Our target was an HD/PDEase domain-containing protein from unclassified Candidatus Bathyarchaeota.

Its sequence was: METLTPLVETIKDSELRRMVQELLTDPPGGLPQPALPLGTCPAGAYQHHSYLGGLVQHTLSVHRIAMTLCDIVEELYGGEVDRDLVKAGAIIHDVMKTYCYEPNGGGGFQTSEYGGMVDHLTLLVAEMHRRGYPTGLIHVVAGHHGDVGPTKPKTLEALVVSVADQADSDLNGKLLRAAEYLLRRSGEQRPQIGSALDALRVVAAKSREGWPGVQRLTES

The starting design, a 64-residue minibinder, was: GLLAQIAEVLPDLSEEEREDFALYVRMFYWSGKTWDTDADIPLTPEELRKAYREFLIFEEIFVK

Here is the predicted structure of the unmutated complex.
């Protein structure tokens, strides 16, 4: 729950910092159901970070990757990038997922009824517009799904966040699916991958020990 | 169902190979909703062949 506060505090522009803090702490009114707590929310029902605490972990990863990309732009490409805008966008880009998921009763998560009707990105853009947030910040959020999203990234800052989001989502998603595949092939009927570390342990066991290693981890 | 779709498009696969590939397809193309169903998957034969090439790469990385 306090894990995002240090990131917010690094935003130098006090107006952006305040806006980010507001989205994290002051939810939109009038929604049909309460948010999942930020610290327990997954980043999705299946695709990636689909476990307790996955949203915050994904946010931390995207922020770190995005800041590394900013370093590359400035130090290796010799360009300029608005680091505060990148930080702000990275921190908030998935925050409305807290209204889009619910526990599924089997230890995992599923899309809520509201989340099935209103996409988290649509909700976030609408709420940011309602609050009068600057277009540059709204665009970072709106463009972060890149080529498959409703708006392509048209600023360097939006592109940086989009690339960082893709990198973390792709890495985590591949690890989760590989771990699940291996466990199902070893006989587990309904594997529950509760963390990125759990996924890494399954993949490492296969790599080091072959199928016997995966079998050792299976809960038949 | 999916196993029949695979058998039609990729007739040279053994039963075990079809089942392994079917598992991959359900995980990567069906979003987990029908893990143990025989439902047809909404992929054309060409899309299914592309998925098989992806599956071979996936197996090389994680399974081999």
């Amino acid at each position: 729950m306090e894990t995002l506060t240090p990131l917010v505090e690094t935003i130098k522009d006090s107006e952006l910092r305040r806006m980010v803090q507001e989205l994290l702490t002051d939810p939109p009114g009038g929604l049909p159901q309460p948010a999942l707590p930020l610290g327990t929310c997954p980043a999705g029902a299946y695709q990636h970070h689909s476990y307790l605490g996955g949203l915050v972990q994904h946010t931390l990863s995207v922020h770190r990757i995005a800041m590394t990309l900013c370093d590359i732009v400035e130090e290796l490409y010799g360009g300029e990038v608005d680091r505060d805008l990148v930080k702000a966008g990275a921190i908030i880009h998935d925050v409305m997922k807290t209204y889009c998921y619910e526990p599924n009763g089997g230890g995992g998560f599923q899309t809520s009824e509201y989340g099935g009707m209103v996409d988290h990105l649509t909700l976030l853009v609408a709420e940011m517009h309602r609050r009068g947030y600057p277009t540059g910040l709204i665009h970072v959020v709106a463009g972060h799904h890149g080529d498959v999203g409703p708006t392509k990234p048209k600023t360097l800052e939006a592109l940086v966040v989009s690339v960082a989001d893709q990198a973390d989502s792709d890495l985590n998603g591949k690890l989760l699916r590989a771990a699940e595949y291996l466990l199902r092939r070893s006989g587990e009927q309904r594997p529950q991958i509760g963390s990125a570390l759990d996924a890494l342990r399954v993949v490492a066991a296969k790599s080091r020990e072959g199928w016997p290693g995966v079998q050792r981890l299976t809960e038949s | 169902g999916l196993l029949a779709q695979i058998a039609e498009v990729l007739p040279d696969l053994s039963e075990e190979e079809r089942e392994d590939f079917a598992l991959y397809v359900r995980m990567f193309y069906w979003s987990g909703k029908t893990w143990d169903t025989d439902a047809d998957i909404p992929l054309t034969p060409e899309e299914l062949r592309k998925a098989y090439r992806e599956f071979l790469i996936f197996e090389e990385i994680f399974v081999k």

Every verdict on binding, like every structure, came from a prediction of the interface and was never measured.

The first candidate was M27S/F55A, and what it did, basically, was reduce predicted binding. In the starting design, M27 on the binder's second helix lay against the target's R177, E180 and Y181 and made a backbone hydrogen bond to Y46. F55, on the third helix, also rested on Y181. With both side chains cut short, the binder could not be placed reliably. Lost nonpolar cover around Y181 was a plausible cause, and the starting design remained the parent.

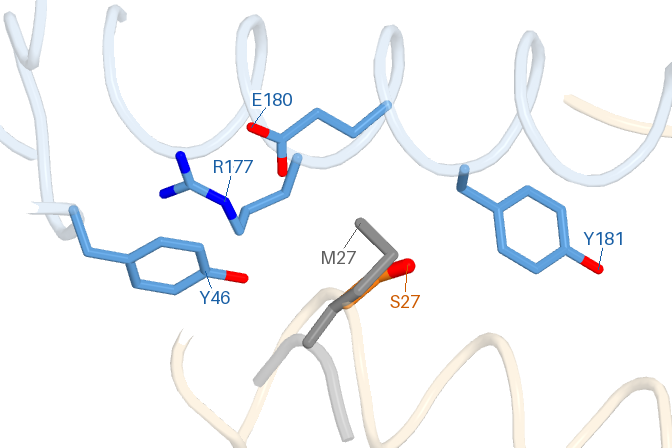
M27S is shown with the old side chain in gray, the new one in orange, and the target's Y46, R177, E180 and Y181 in blue. The close-ups each come from a single predicted structure, whose polar contacts are dashed; the text follows the consensus of the predictions, so the two can differ.

Given M27V/S31D, the binder was predicted to bind the target far better. Valine kept methionine's contacts with the target's R177, E180 and Y181, though not the hydrogen bond to Y46, and the binder's Y24 now reached Y181. Loop position 31 only grazed Y46, as serine or aspartate. Perhaps a compact nonpolar side chain let the second helix settle better, but the two changes were never separated. This candidate became the parent.

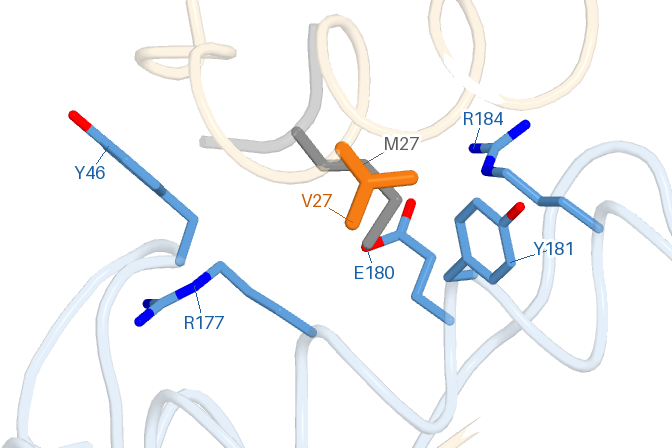
M27V is shown among the target's Y46, R177, E180, Y181 and R184.

F28N/F62L was evaluated next, and the computed call was strongly unfavorable. Position 28, on the second helix, still met the target's R177, and position 62, on the third, still met A178 and V203. The binder's F58 and V63 even picked up contacts, so the contacts alone did not explain the drop. Possibly the smaller side chains covered these surfaces less fully than the rings had. Neither change was kept.

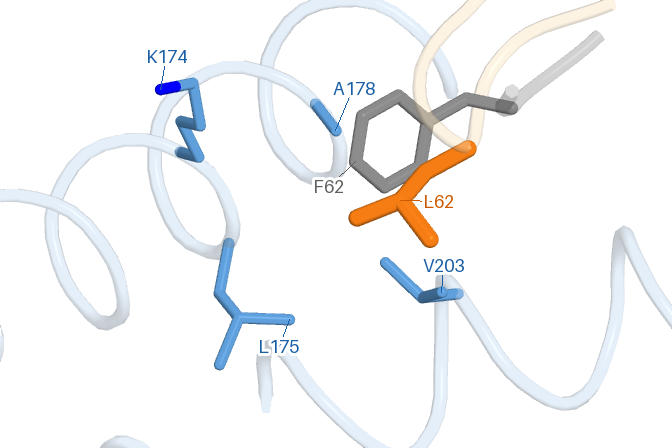
F62L appears beside the target's K174, L175, A178 and V203.

The W35D/E47Q/V63M variant lost a great deal of predicted affinity and was dropped. In the binder's loop, W35 had lain against the target's E180 and R184, and aspartate traded that for a salt bridge to R184. On the third helix, position 47 had no lasting contact either way, while M63 kept the backbone hydrogen bond to the target's K206 and reached Y181 and W211. Those new contacts sounded attractive, and they left the cause of the loss unclear.

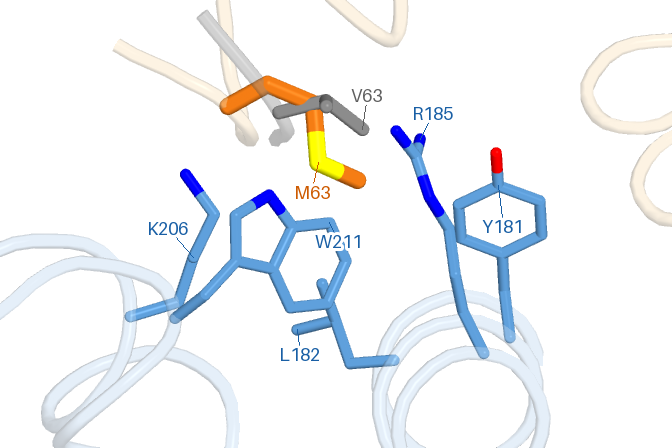
V63M is drawn with the target's Y181, L182, R185, K206 and W211.

Our model suggested that D20N/L23M hindered recognition of the target. Both positions were on the second helix. D20 had formed a salt bridge with the target's R185, whereas the neutral asparagine merely leaned on it. L23 had spanned the target's Y181, R184 and R185, and methionine let go of R185. Branched leucine may have fitted that patch better, though either change could have been responsible. The parent stayed.

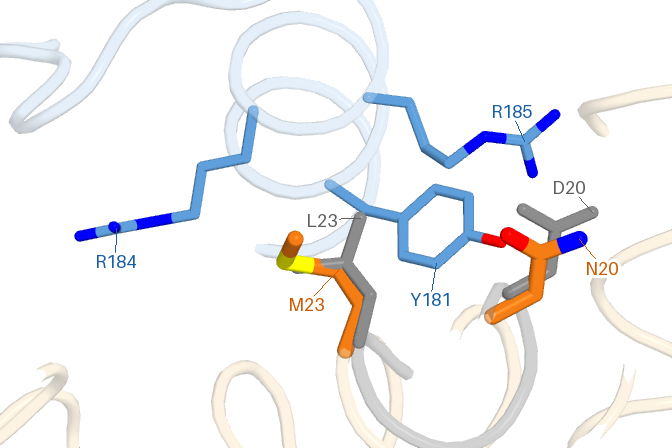
L23M and D20N are shown facing the target's Y181, R184 and R185.

In the presence of Y24W/W30I/F58M, modelled binding appeared greatly diminished. In the parent, Y24 and F58 approached the target's Y181 from different helices, F58 also covered A178, and the loop residue W30 just brushed Y46. The candidate had no trustworthy pose and was set aside. Enlarging one ring beside Y181 while removing another may have spoiled the fit around that tyrosine.

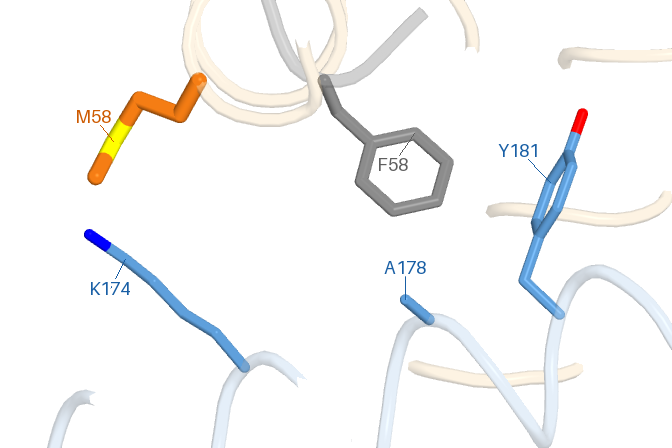
F58M is shown near the target's K174, A178 and Y181, with the variant laid onto the parent's pose.

What G32S/W35D/I41L did, basically, was leave predicted binding about where it was, so the parent stood. All three were loop changes. Position 32 still skimmed the target's Y46, and position 41 made no steady contact. D35 gave up tryptophan's packing on the target's E180 and R184 for a faint touch on Q189 and R190, while the binder's E59 gained a salt bridge to R185. So the tryptophan seemed dispensable, at least in this company.

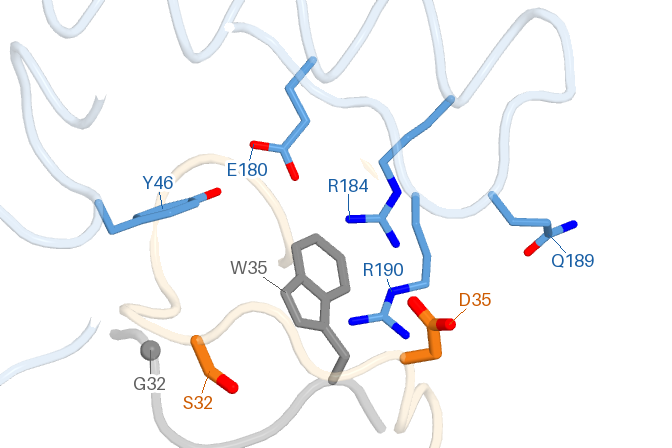
W35D and G32S appear with the target's Y46, E180, R184, Q189 and R190.

If the binder was given R26Q/W30G, it was expected to bind better. R26, on the second helix, had found no steady partner, but glutamine hydrogen-bonded to the target's R184. The binder's W35 gained a backbone hydrogen bond to the same arginine, and G30 lightly touched the target's Y46 and Q47. Removing a positive charge near R184 may have helped, or glycine may have freed the loop to adjust. Both changes went into the new parent.

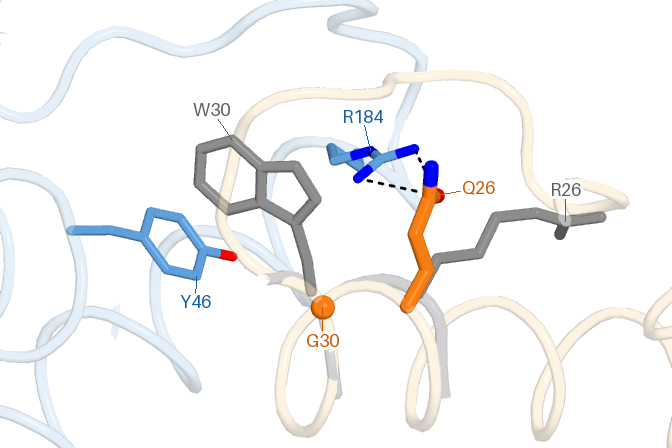
R26Q and W30G are shown with the target's Y46 and R184.

The L23F/D31L/F62L variant suffered a large loss of predicted affinity. L23 had fitted against the target's Y181, R184 and R185, F62 had covered A178 and V203, and D31 had hardly reached Y46. No dependable pose emerged, so crowding at position 23 and underfilling at position 62 were only guesses. The parent was retained.

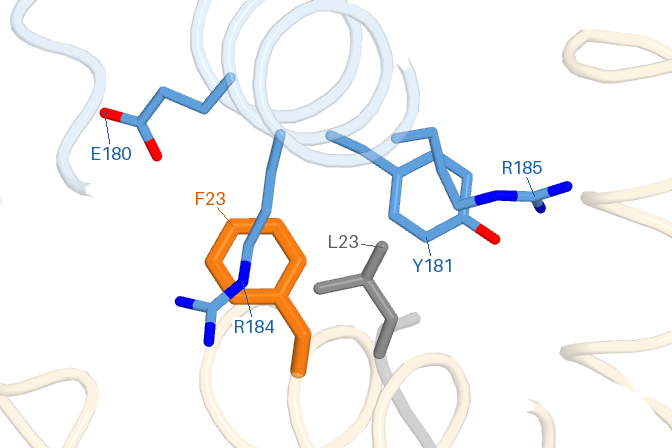
L23F is drawn beside the target's E180, Y181, R184 and R185.

Our model suggested that V27F/F58N severely hindered recognition. In this parent, V27 sat against the target's R177 and E180 with a backbone hydrogen bond to Y46, and F58 lay over A178 and Y181. The candidate could not be positioned with confidence and went no further. A rigid ring may have been too bulky at 27, and a small polar amide was probably a poor cover for the nonpolar surface under 58.

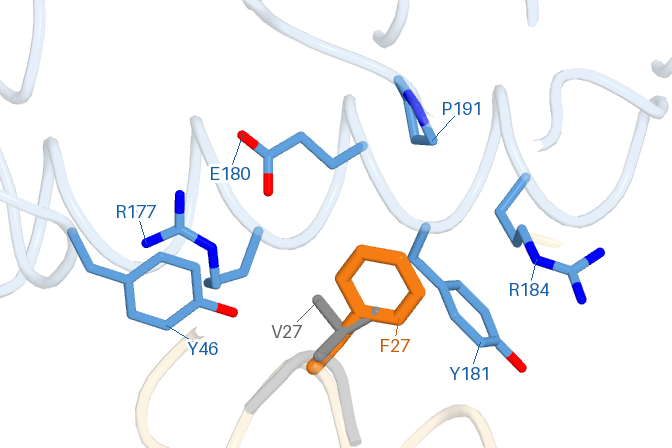
V27F is shown among the target's Y46, R177, E180, Y181, R184 and P191.

With Q26D/W35Y/F55T present, computed binding appeared diminished. Aspartate at 26 turned the hydrogen bond with the target's R184 into a salt bridge. However, tyrosine at 35 lost tryptophan's hold on R184 and R190, and threonine at 55 no longer reached Y181. The new charge pair apparently could not make up for the lost packing, and the parent carried on.

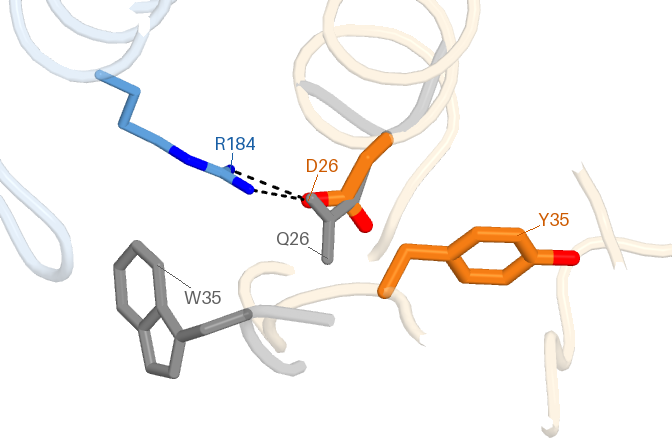
W35Y and Q26D are shown near the target's R184, with the old binder laid onto the new pose.

What D20K/F58Y did was sharply reduce predicted binding, and it was discarded. Lysine replaced the salt bridge to the target's R185 with a like charge close by, and tyrosine at 58 kept Y181 but lost A178. The surroundings shifted too. The binder's Y24 and F55 left Y181 and F62 left A178, while F28 and E59 found Y181 and V63 found the target's W211. The added hydroxyl may have disturbed the aromatic cluster, though its effect could not be separated from the lysine's.

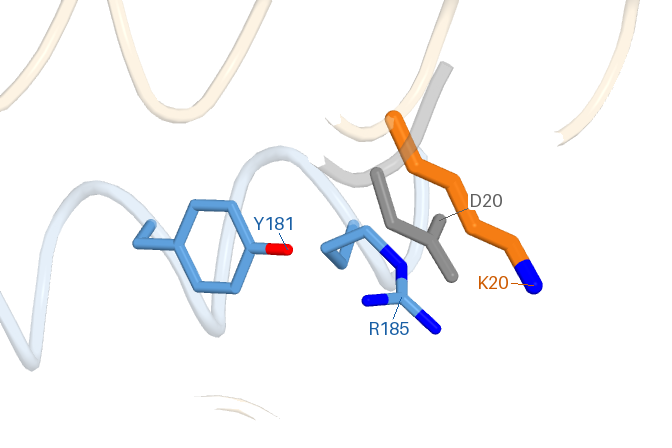
D20K appears next to the target's Y181 and R185.

Given F28D/G32V, the binder was predicted to bind worse. D28 stayed against the target's R177 and added a salt bridge, while V32 grazed N104 instead of Y46. Packing grew at the binder's V27, F62 and V63, but D20 stopped packing on the target's R185, and the backbone hydrogen bonds from V27 to Y46 and W35 to R184 disappeared. Those losses may have outweighed the charge pairing. The parent did not change.

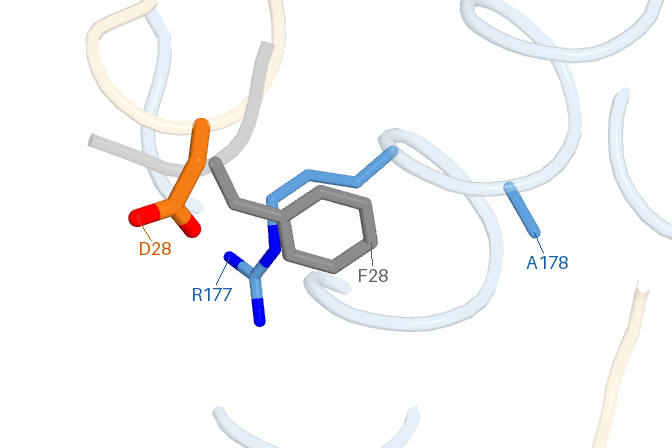
F28D is shown with the target's R177 and A178.

F28Q/F58V was evaluated for its effect on binding, and the prediction was strongly unfavorable. The parent's two rings had covered the target's R177, A178 and Y181, and without them no reliable pose was found. A flat ring can lie along an arginine or against a tyrosine, and glutamine and valine presumably offered too little of that surface. Both phenylalanines stayed.

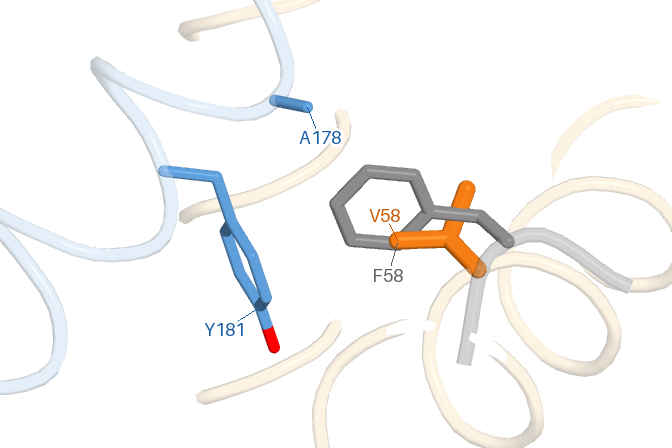
F58V is drawn opposite the target's A178 and Y181.

The L23E/F55D variant lost much of its predicted affinity and was rejected. L23 and F55 had both pressed on the target's Y181, with L23 also touching R184 and R185. Acids might seem natural partners for those arginines, but the candidate's placement was uncertain. Burying carboxylates against a tyrosine ring would strip them of water, which was one likely cost.

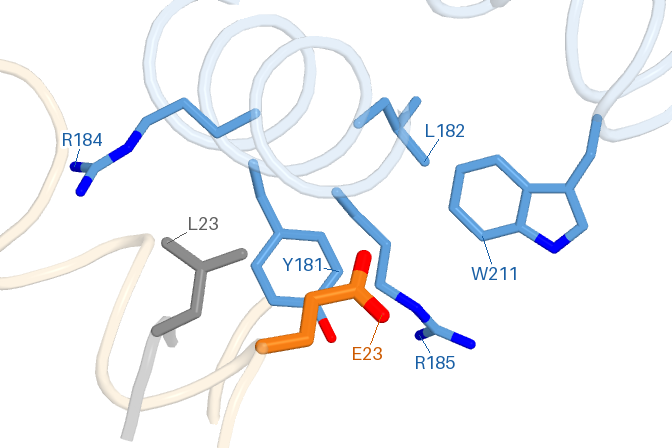
L23E is shown with the target's Y181, L182, R184, R185 and W211, with the variant laid onto the parent's pose.

Our model suggested that E8A/D20R/W35D enhanced recognition of the target. Position 8, on the first helix, had no steady contact. D35 kept the backbone hydrogen bond to the target's R184 and the packing on R190, and added a salt bridge to R190. R20 still leaned on the target's R185, now as a like charge, which was hardly an obvious benefit. Elsewhere, the binder's G30 gained a backbone hydrogen bond to Q47, E59 hydrogen-bonded to Y181, and V63 reached W211. These gains may have outweighed any repulsion, and the candidate became the parent.

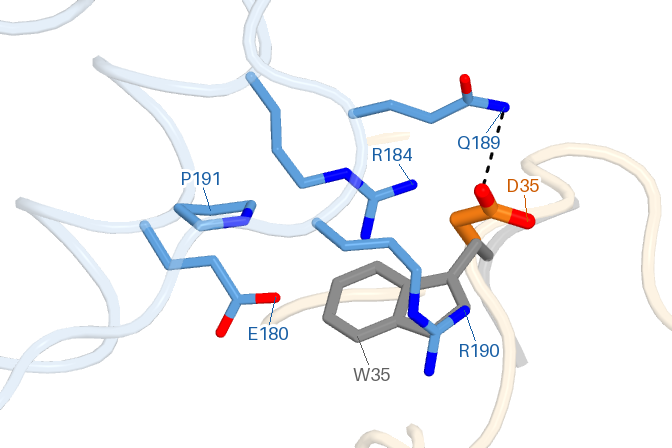
W35D appears among the target's E180, R184, Q189, R190 and P191.

In the presence of E59G/V63A, predicted binding appeared much diminished. On the third helix, glycine erased E59's hydrogen bond to the target's Y181 and salt bridge to R185, and may have loosened the helix. Alanine only brushed the target's K206 and W211, which V63 had held. The binder's F62 took over the backbone hydrogen bond to K206, but D35 lost its grip on R190. Neither change was carried forward.

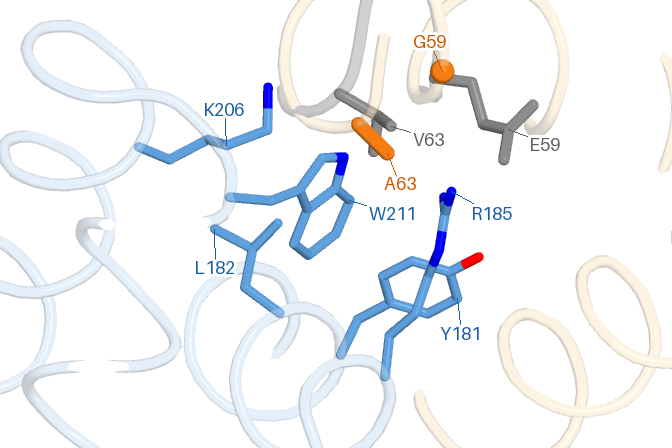
V63A and E59G are shown with the target's Y181, L182, R185, K206 and W211.

Given R20D/T34Q/E59Y, the binder was expected to bind far worse. D20 restored the salt bridge to the target's R185 and added a backbone hydrogen bond to Y181, while loop position 34 remained marginal. Tyrosine at 59, however, lost glutamate's bonds to Y181 and R185, and the target's R184 exchanged its backbone hydrogen bond with the binder's D35 for a hydrogen bond with Q26. Losing E59 was again a reasonable suspect, and the parent stood.

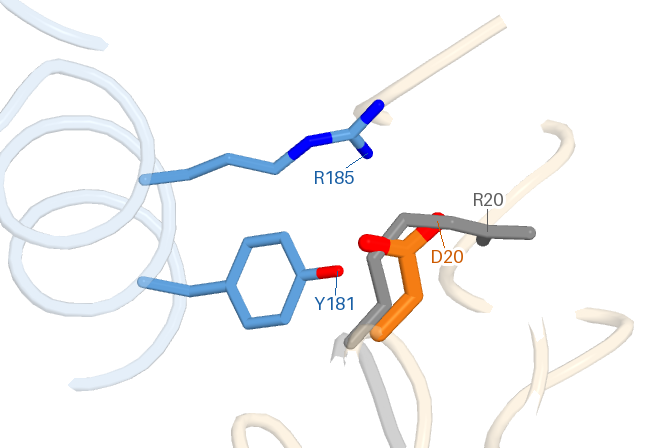
R20D is drawn beside the target's Y181 and R185.

The best design overall therefore carried E8A/D20R/R26Q/M27V/W30G/S31D/W35D. It was predicted to bind far better than the start, with a confidently modelled interface.

Its sequence was: GLLAQIAAVLPDLSEEERERFALYVQVFYGDGKTDDTDADIPLTPEELRKAYREFLIFEEIFVK

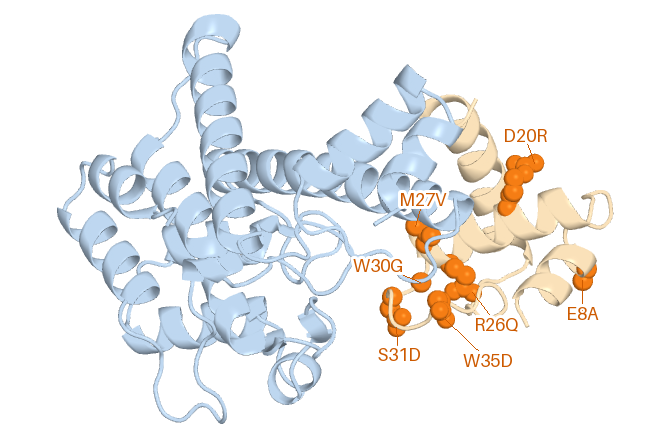
The whole final complex is shown with the target in pale blue, the binder in pale orange, and the side chains that differ from the start as orange spheres.

So what did this target want? The predictions favored nonpolar cover along its helix from R177 to R185, centered on Y181. On the binder, that meant leucine at 23, tyrosine at 24, compact valine at 27, phenylalanines at 28, 55, 58 and 62, and valine at 63 beside the target's W211. Around that core, they favored glutamate at 59 for the target's Y181 and R185, neutral glutamine at 26, glycine at 30 near Q47, and aspartate at 35 where it could reach R190. The binder's position 20 did not need a salt bridge.

Because changes always came in groups, these preferences remained inferences. Still, the predictions went against every candidate that replaced a core phenylalanine, L23, E59 or V63, or put serine or a ring at 27. Above all, they argued against giving up core packing to win a salt bridge with one of the target's arginines.